# An antibody Fv against a phenylalanine–tRNA ligase domain

The target is the B5 domain of the phenylalanine–tRNA ligase beta subunit from Anaplasma marginale. Its site combines partly hydrophobic helices with neighbouring strands and charged loops.

Target: SEGRVISFNPDSVGVIGSVEIEREEILRILTALGFDVNADKDRQWEVSVPSWRLADVRSSFDVVEEVLRMHGYDKVQE

Starting antibody: VH: EVKLVESGGGLVKPGGSLKLSCAASGFTFSSYFMSWVRQSPEKRLEWVAEVTQGGGKTYYPDTVTGRFTISRDNAKNILYLEMSSLRSEDTAMYYCTRNGSSPDSLGTFEYWGQGTLVTVSA VL: DILLTQSPASLSASVGETVTITCRASENVDYLLAWYQQKQGKSPQLLVYNADILAEGVPSRFSGSGSDTQFSLKINTLQPEDFGTYYCQHSYDSPLTFGGGTKLEIK

Every structure and binding effect here is computed, not measured. Antibody residues are marked heavy or light, and all others belong to the target. Numbering is sequential along each chain.

## Heavy F33H

What does heavy F33H do to recognition of the target?

Prediction: Recognition improves. In CDR-H1, histidine rests against Asp11 and Val15 just as phenylalanine does. A smaller, more polar ring may better suit the acidic neighbour. This mutant becomes the current lead.

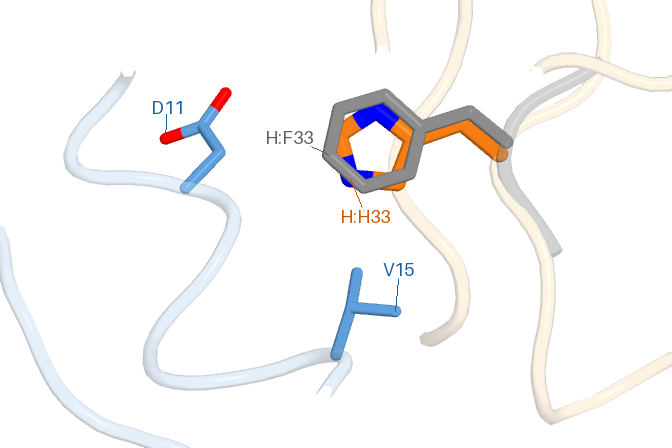
Heavy F33H beside Asp11 and Val15, with the old side chain gray, the new one orange and target residues blue. In every panel, a dashed line is a polar contact in that particular model; the text follows the consensus of the predictions, so the two can differ.

## Heavy S101T

In which direction does heavy S101T push binding?

Prediction: It stays put. This CDR-H3 serine grazes Val15 and Ile16. Threonine settles against Val15, and light Tyr92 gains a backbone hydrogen bond with Gln44, without evident benefit. Serine stays.

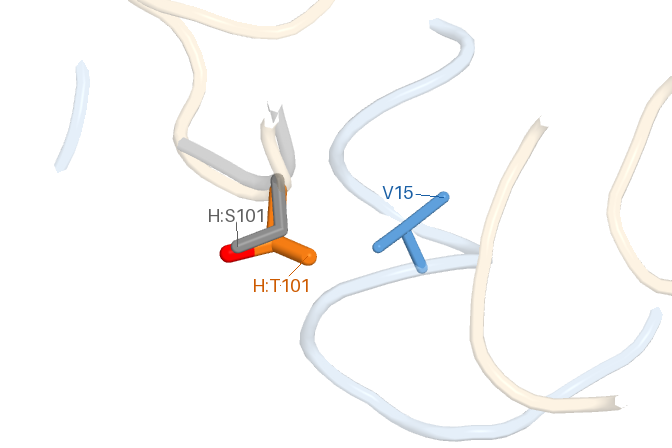
Heavy S101T beside target Val15.

## Heavy H33R

With heavy H33R, does the antibody hold on any differently?

Prediction: Yes, its hold is far weaker. Arginine forms a salt bridge with Asp11 but gives up Val15 and approaches the positive Arg43. Heavy Gln53 also loses its hydrogen bond to the Gly14 backbone. Repulsion and extra length probably outweigh the bridge, and histidine stays.

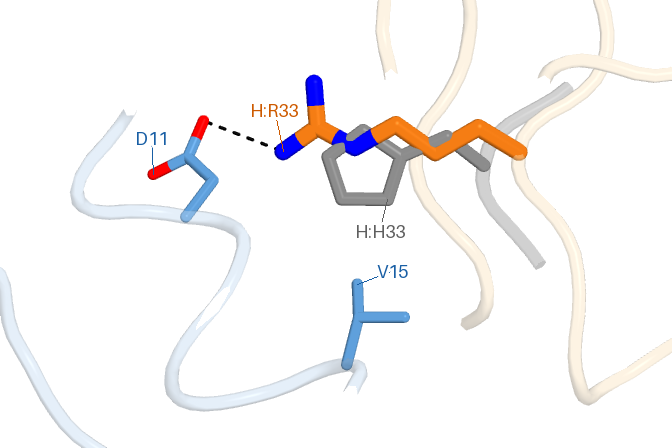
Heavy H33R with target Asp11 and Val15.

## Heavy G54N

How does heavy G54N change binding?

Prediction: It leaves binding much as it is. In CDR-H2, asparagine hydrogen-bonds to Glu20, which glycine hardly reaches. The bond may only replace those made with water, and the change is dropped.

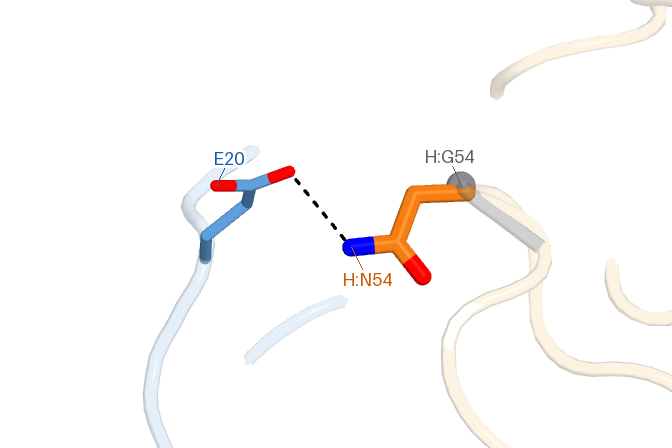
Heavy G54N near target Glu20.

## Heavy L106F

Which way does affinity move with heavy L106F?

Prediction: Downward. Phenylalanine keeps this CDR-H3 leucine's contacts with Asn9, Asp11 and Ser12 and adds Val15. However, heavy Gln53 loses Gly14 and Val15, and heavy Pro103 loses Ser12. The ring seems to displace its neighbours; leucine remains.

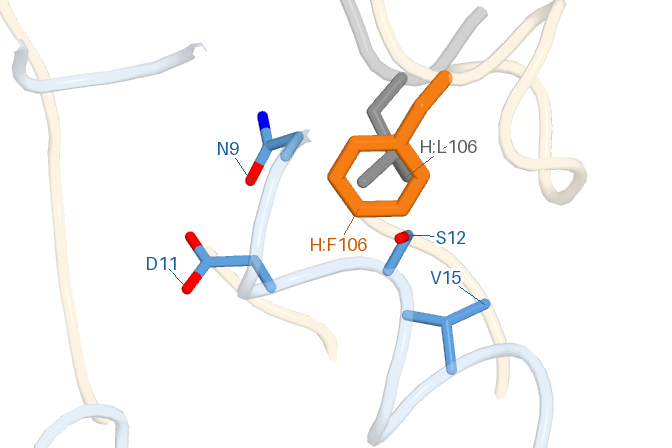
Heavy L106F among target Asn9, Asp11, Ser12 and Val15.

## Heavy T108V/light S94N

How does heavy T108V/light S94N affect recognition?

Prediction: Recognition improves. In CDR-L3, light Asn94 keeps serine's hydrogen bond to Arg43 and also lies against Asp42 and Arg43. Heavy position 108, in CDR-H3, makes no lasting target contact either way. Elsewhere, heavy Pro103 gains a backbone hydrogen bond with Asn9, while light Asp93 loses its salt bridge to Lys41. Neither change can be credited alone, and both join the current lead.

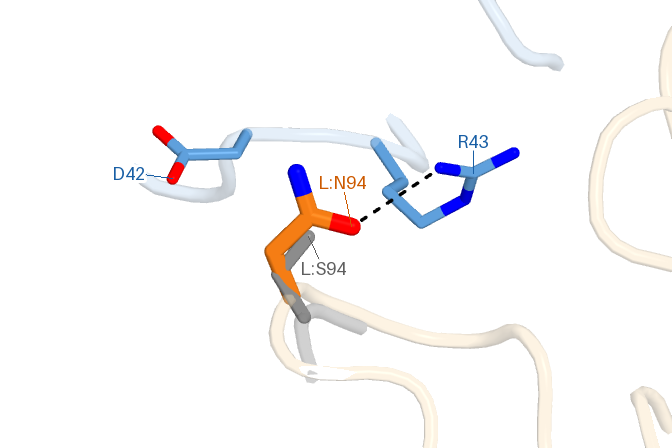
Light S94N with target Asp42 and Arg43.

## Heavy G107N

Where does heavy G107N push binding?

Prediction: Downward. This CDR-H3 glycine only brushes Arg43, whereas asparagine hydrogen-bonds to Asn9 and Arg43. Despite added packing nearby, heavy Pro103 loses its bond to Asn9, light Tyr92 its bond to Glu46, and light Asn94 its contact with Asp42. A side chain here may disturb both loops, and glycine stays.

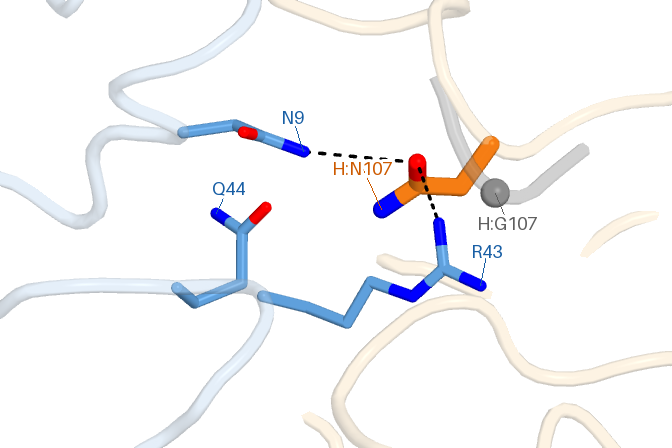
Heavy G107N with target Asn9, Arg43 and Gln44.

## Heavy E50Q

If we swap in heavy E50Q, does the grip change?

Prediction: Yes, it loosens. The CDR-H2 salt bridge with Arg43 gives way to a hydrogen bond. Glutamine is nearly glutamate's size, so the missing charge is the likely cause. Glutamate is retained.

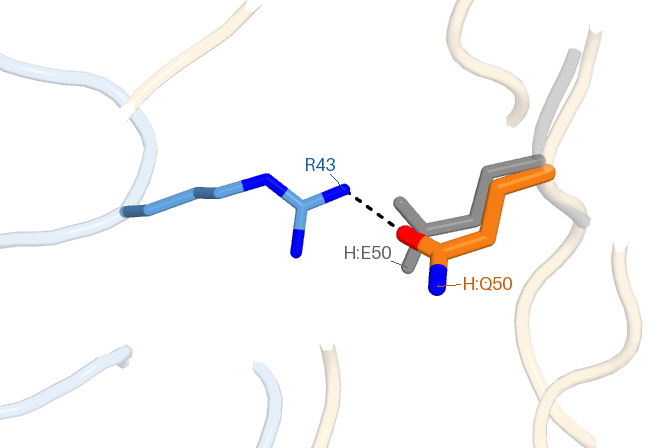
Heavy E50Q beside target Arg43.

## Heavy P103M/light D93H

Briefly, what does heavy P103M/light D93H do to binding?

Prediction: It erodes binding. In CDR-H3, methionine keeps proline's contacts with Ile16, Ser60, Phe61 and Val64 but loses Ser12 and the backbone bond with Asn9. In CDR-L3, histidine gives up aspartate's packing against Lys41 and its bond to the Asp42 backbone. Either change could be responsible, and neither is kept.

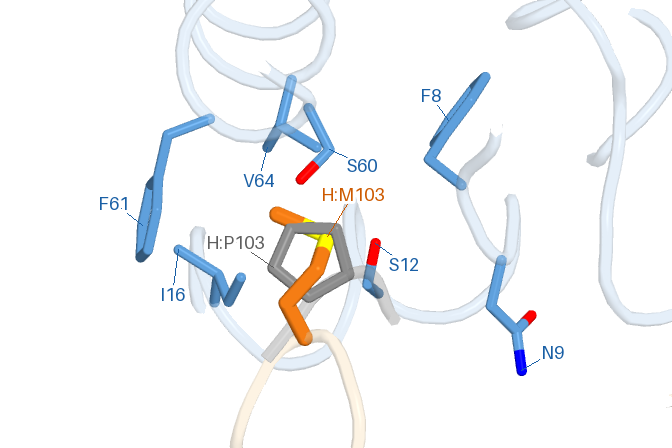
Heavy P103M among target Phe8, Asn9, Ser12, Ile16, Ser60, Phe61 and Val64.

## Light Y31H

Where does affinity go with light Y31H?

Prediction: Essentially nowhere. This CDR-L1 tyrosine only skims Ser7, and histidine makes no steady contact, so there seems little to lose. Tyrosine stays.

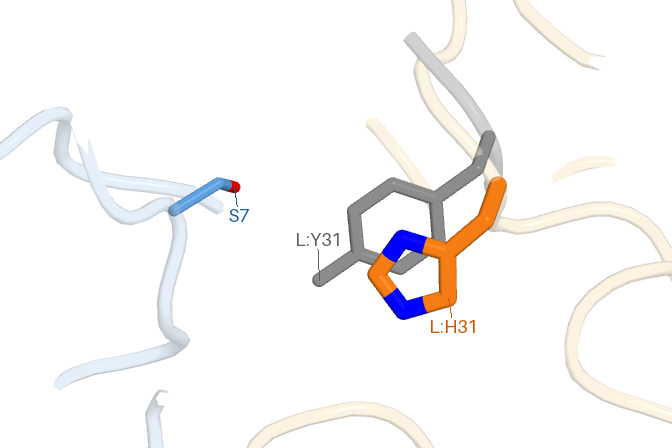
Light Y31H near target Ser7.

## Light L32E/L96V

What is the effect of light L32E/L96V on recognition?

Prediction: It looks about the same. In CDR-L1, glutamate keeps leucine's contact with Gln44 and adds a hydrogen bond, while valine in CDR-L3 still meets Arg43. Heavy Pro103 loses Asn9 and Ser12, so gains and losses may cancel. The pair is set aside.

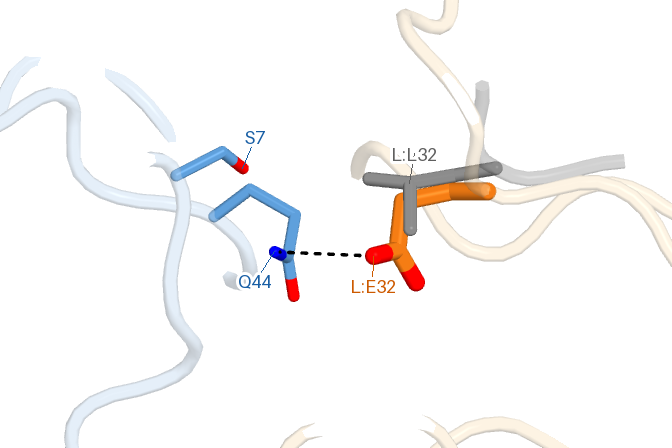
Light L32E with target Ser7 and Gln44.

## Light S91Y

In which direction does light S91Y move binding?

Prediction: It stays about level. Serine and tyrosine alike scarcely reach Arg43 and Gln44 from this CDR-L3 position, so the larger side chain finds no new partner. The current lead stands.

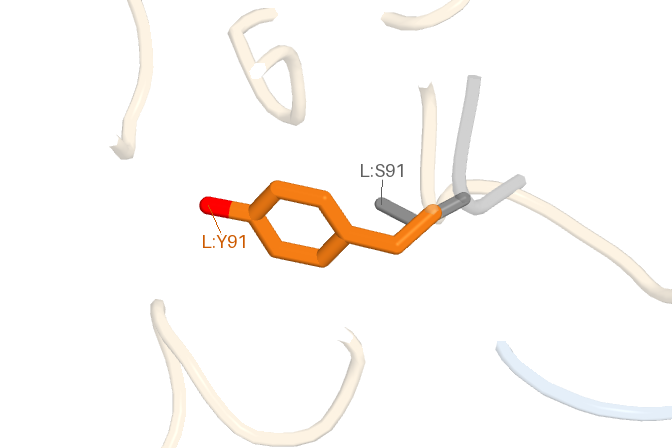
Light S91Y, with no target residue close enough to draw.

## Light Y92I

Does the light Y92I mutant hold the target any differently?

Prediction: Yes, it holds on better. Isoleucine in CDR-L3 forfeits tyrosine's hydrogen bond to Glu46, keeps the packing and backbone bond with Gln44, and adds contact with Lys41. Heavy Pro103 also reaches Phe8. Compact nonpolar packing may be worth more here than the hydroxyl's bond. This mutant becomes the current lead.

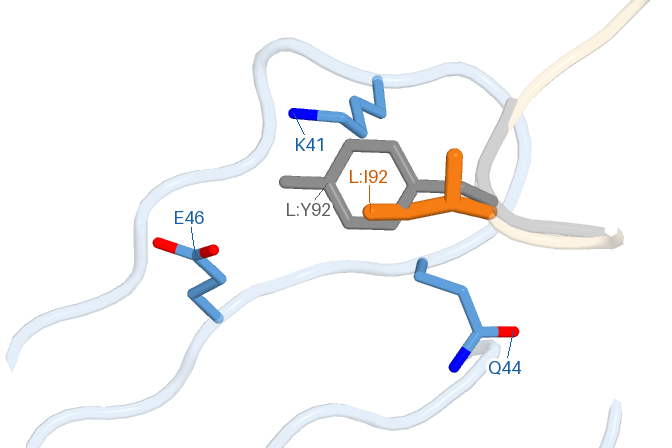
Light Y92I with target Lys41, Gln44 and Glu46.

## Heavy P103W

In short, how does heavy P103W alter binding?

Prediction: It erodes binding severely. Tryptophan hydrogen-bonds to Ser60 and still touches Phe61, but loses proline's contacts with Phe8, Ser12, Ile16 and Val64, along with the Asn9 backbone bond. It is probably too bulky for this spot between the helices. Proline stays.

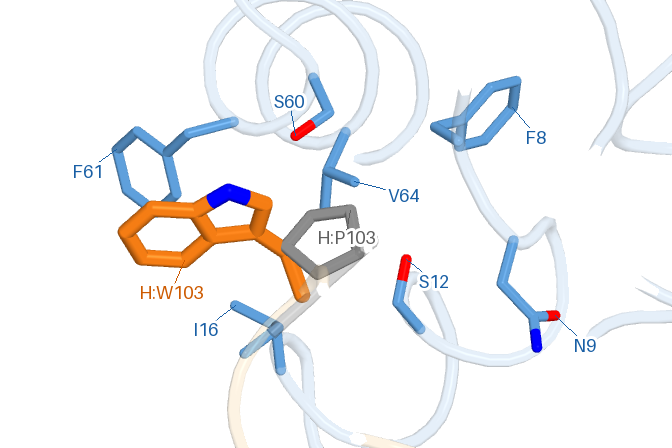
Heavy P103W among target Phe8, Asn9, Ser12, Ile16, Ser60, Phe61 and Val64.

## Heavy S101P

Which way does affinity shift with heavy S101P?

Prediction: It hardly moves. Like serine, proline only grazes Val15 and Ile16. Since threonine is also neutral, this position appears tolerant of small residues. Serine remains.

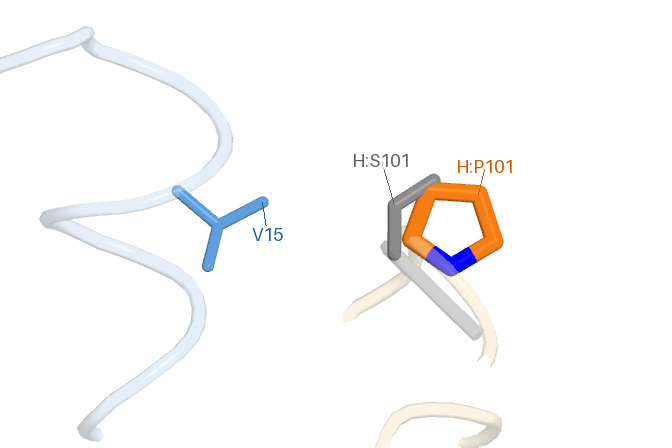
Heavy S101P near target Val15.

## Heavy F33H/T108V with light Y92I/S94N

The best design overall carries these changes. It is predicted to bind far better than the starting antibody, and its interface is modelled with confidence.

Final antibody: VH: EVKLVESGGGLVKPGGSLKLSCAASGFTFSSYHMSWVRQSPEKRLEWVAEVTQGGGKTYYPDTVTGRFTISRDNAKNILYLEMSSLRSEDTAMYYCTRNGSSPDSLGVFEYWGQGTLVTVSA VL: DILLTQSPASLSASVGETVTITCRASENVDYLLAWYQQKQGKSPQLLVYNADILAEGVPSRFSGSGSDTQFSLKINTLQPEDFGTYYCQHSIDNPLTFGGGTKLEIK

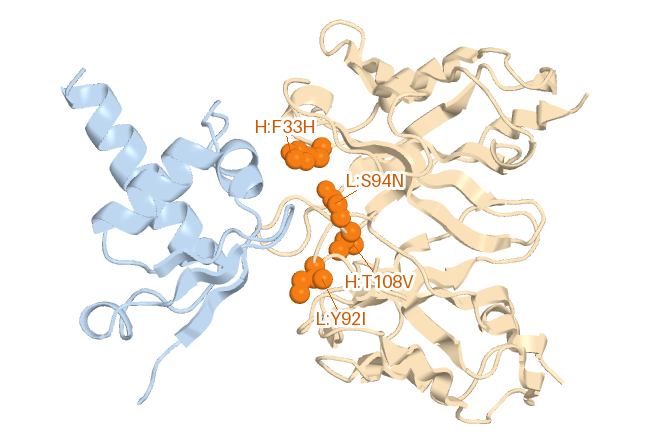
The final complex, with the target pale blue, the antibody pale orange and side chains that differ from the start as orange spheres.

So what does this target want from a binder? At the helices, the predictions favor compact side chains: proline at heavy 103 against Ile16, Phe61 and Val64, with leucine at heavy 106 and histidine at heavy 33 beside Asp11.

Along the loop from Lys41 to Gln44, they favor a negative charge at heavy 50 facing Arg43, and a branched nonpolar residue at light 92. Asparagine at light 94 is supported only together with valine at heavy 108.

They argue against large aromatics at heavy 103 and 106, arginine at heavy 33, and asparagine in place of heavy Gly107. Each of these makes a new contact at the expense of existing ones, and predicted binding falls.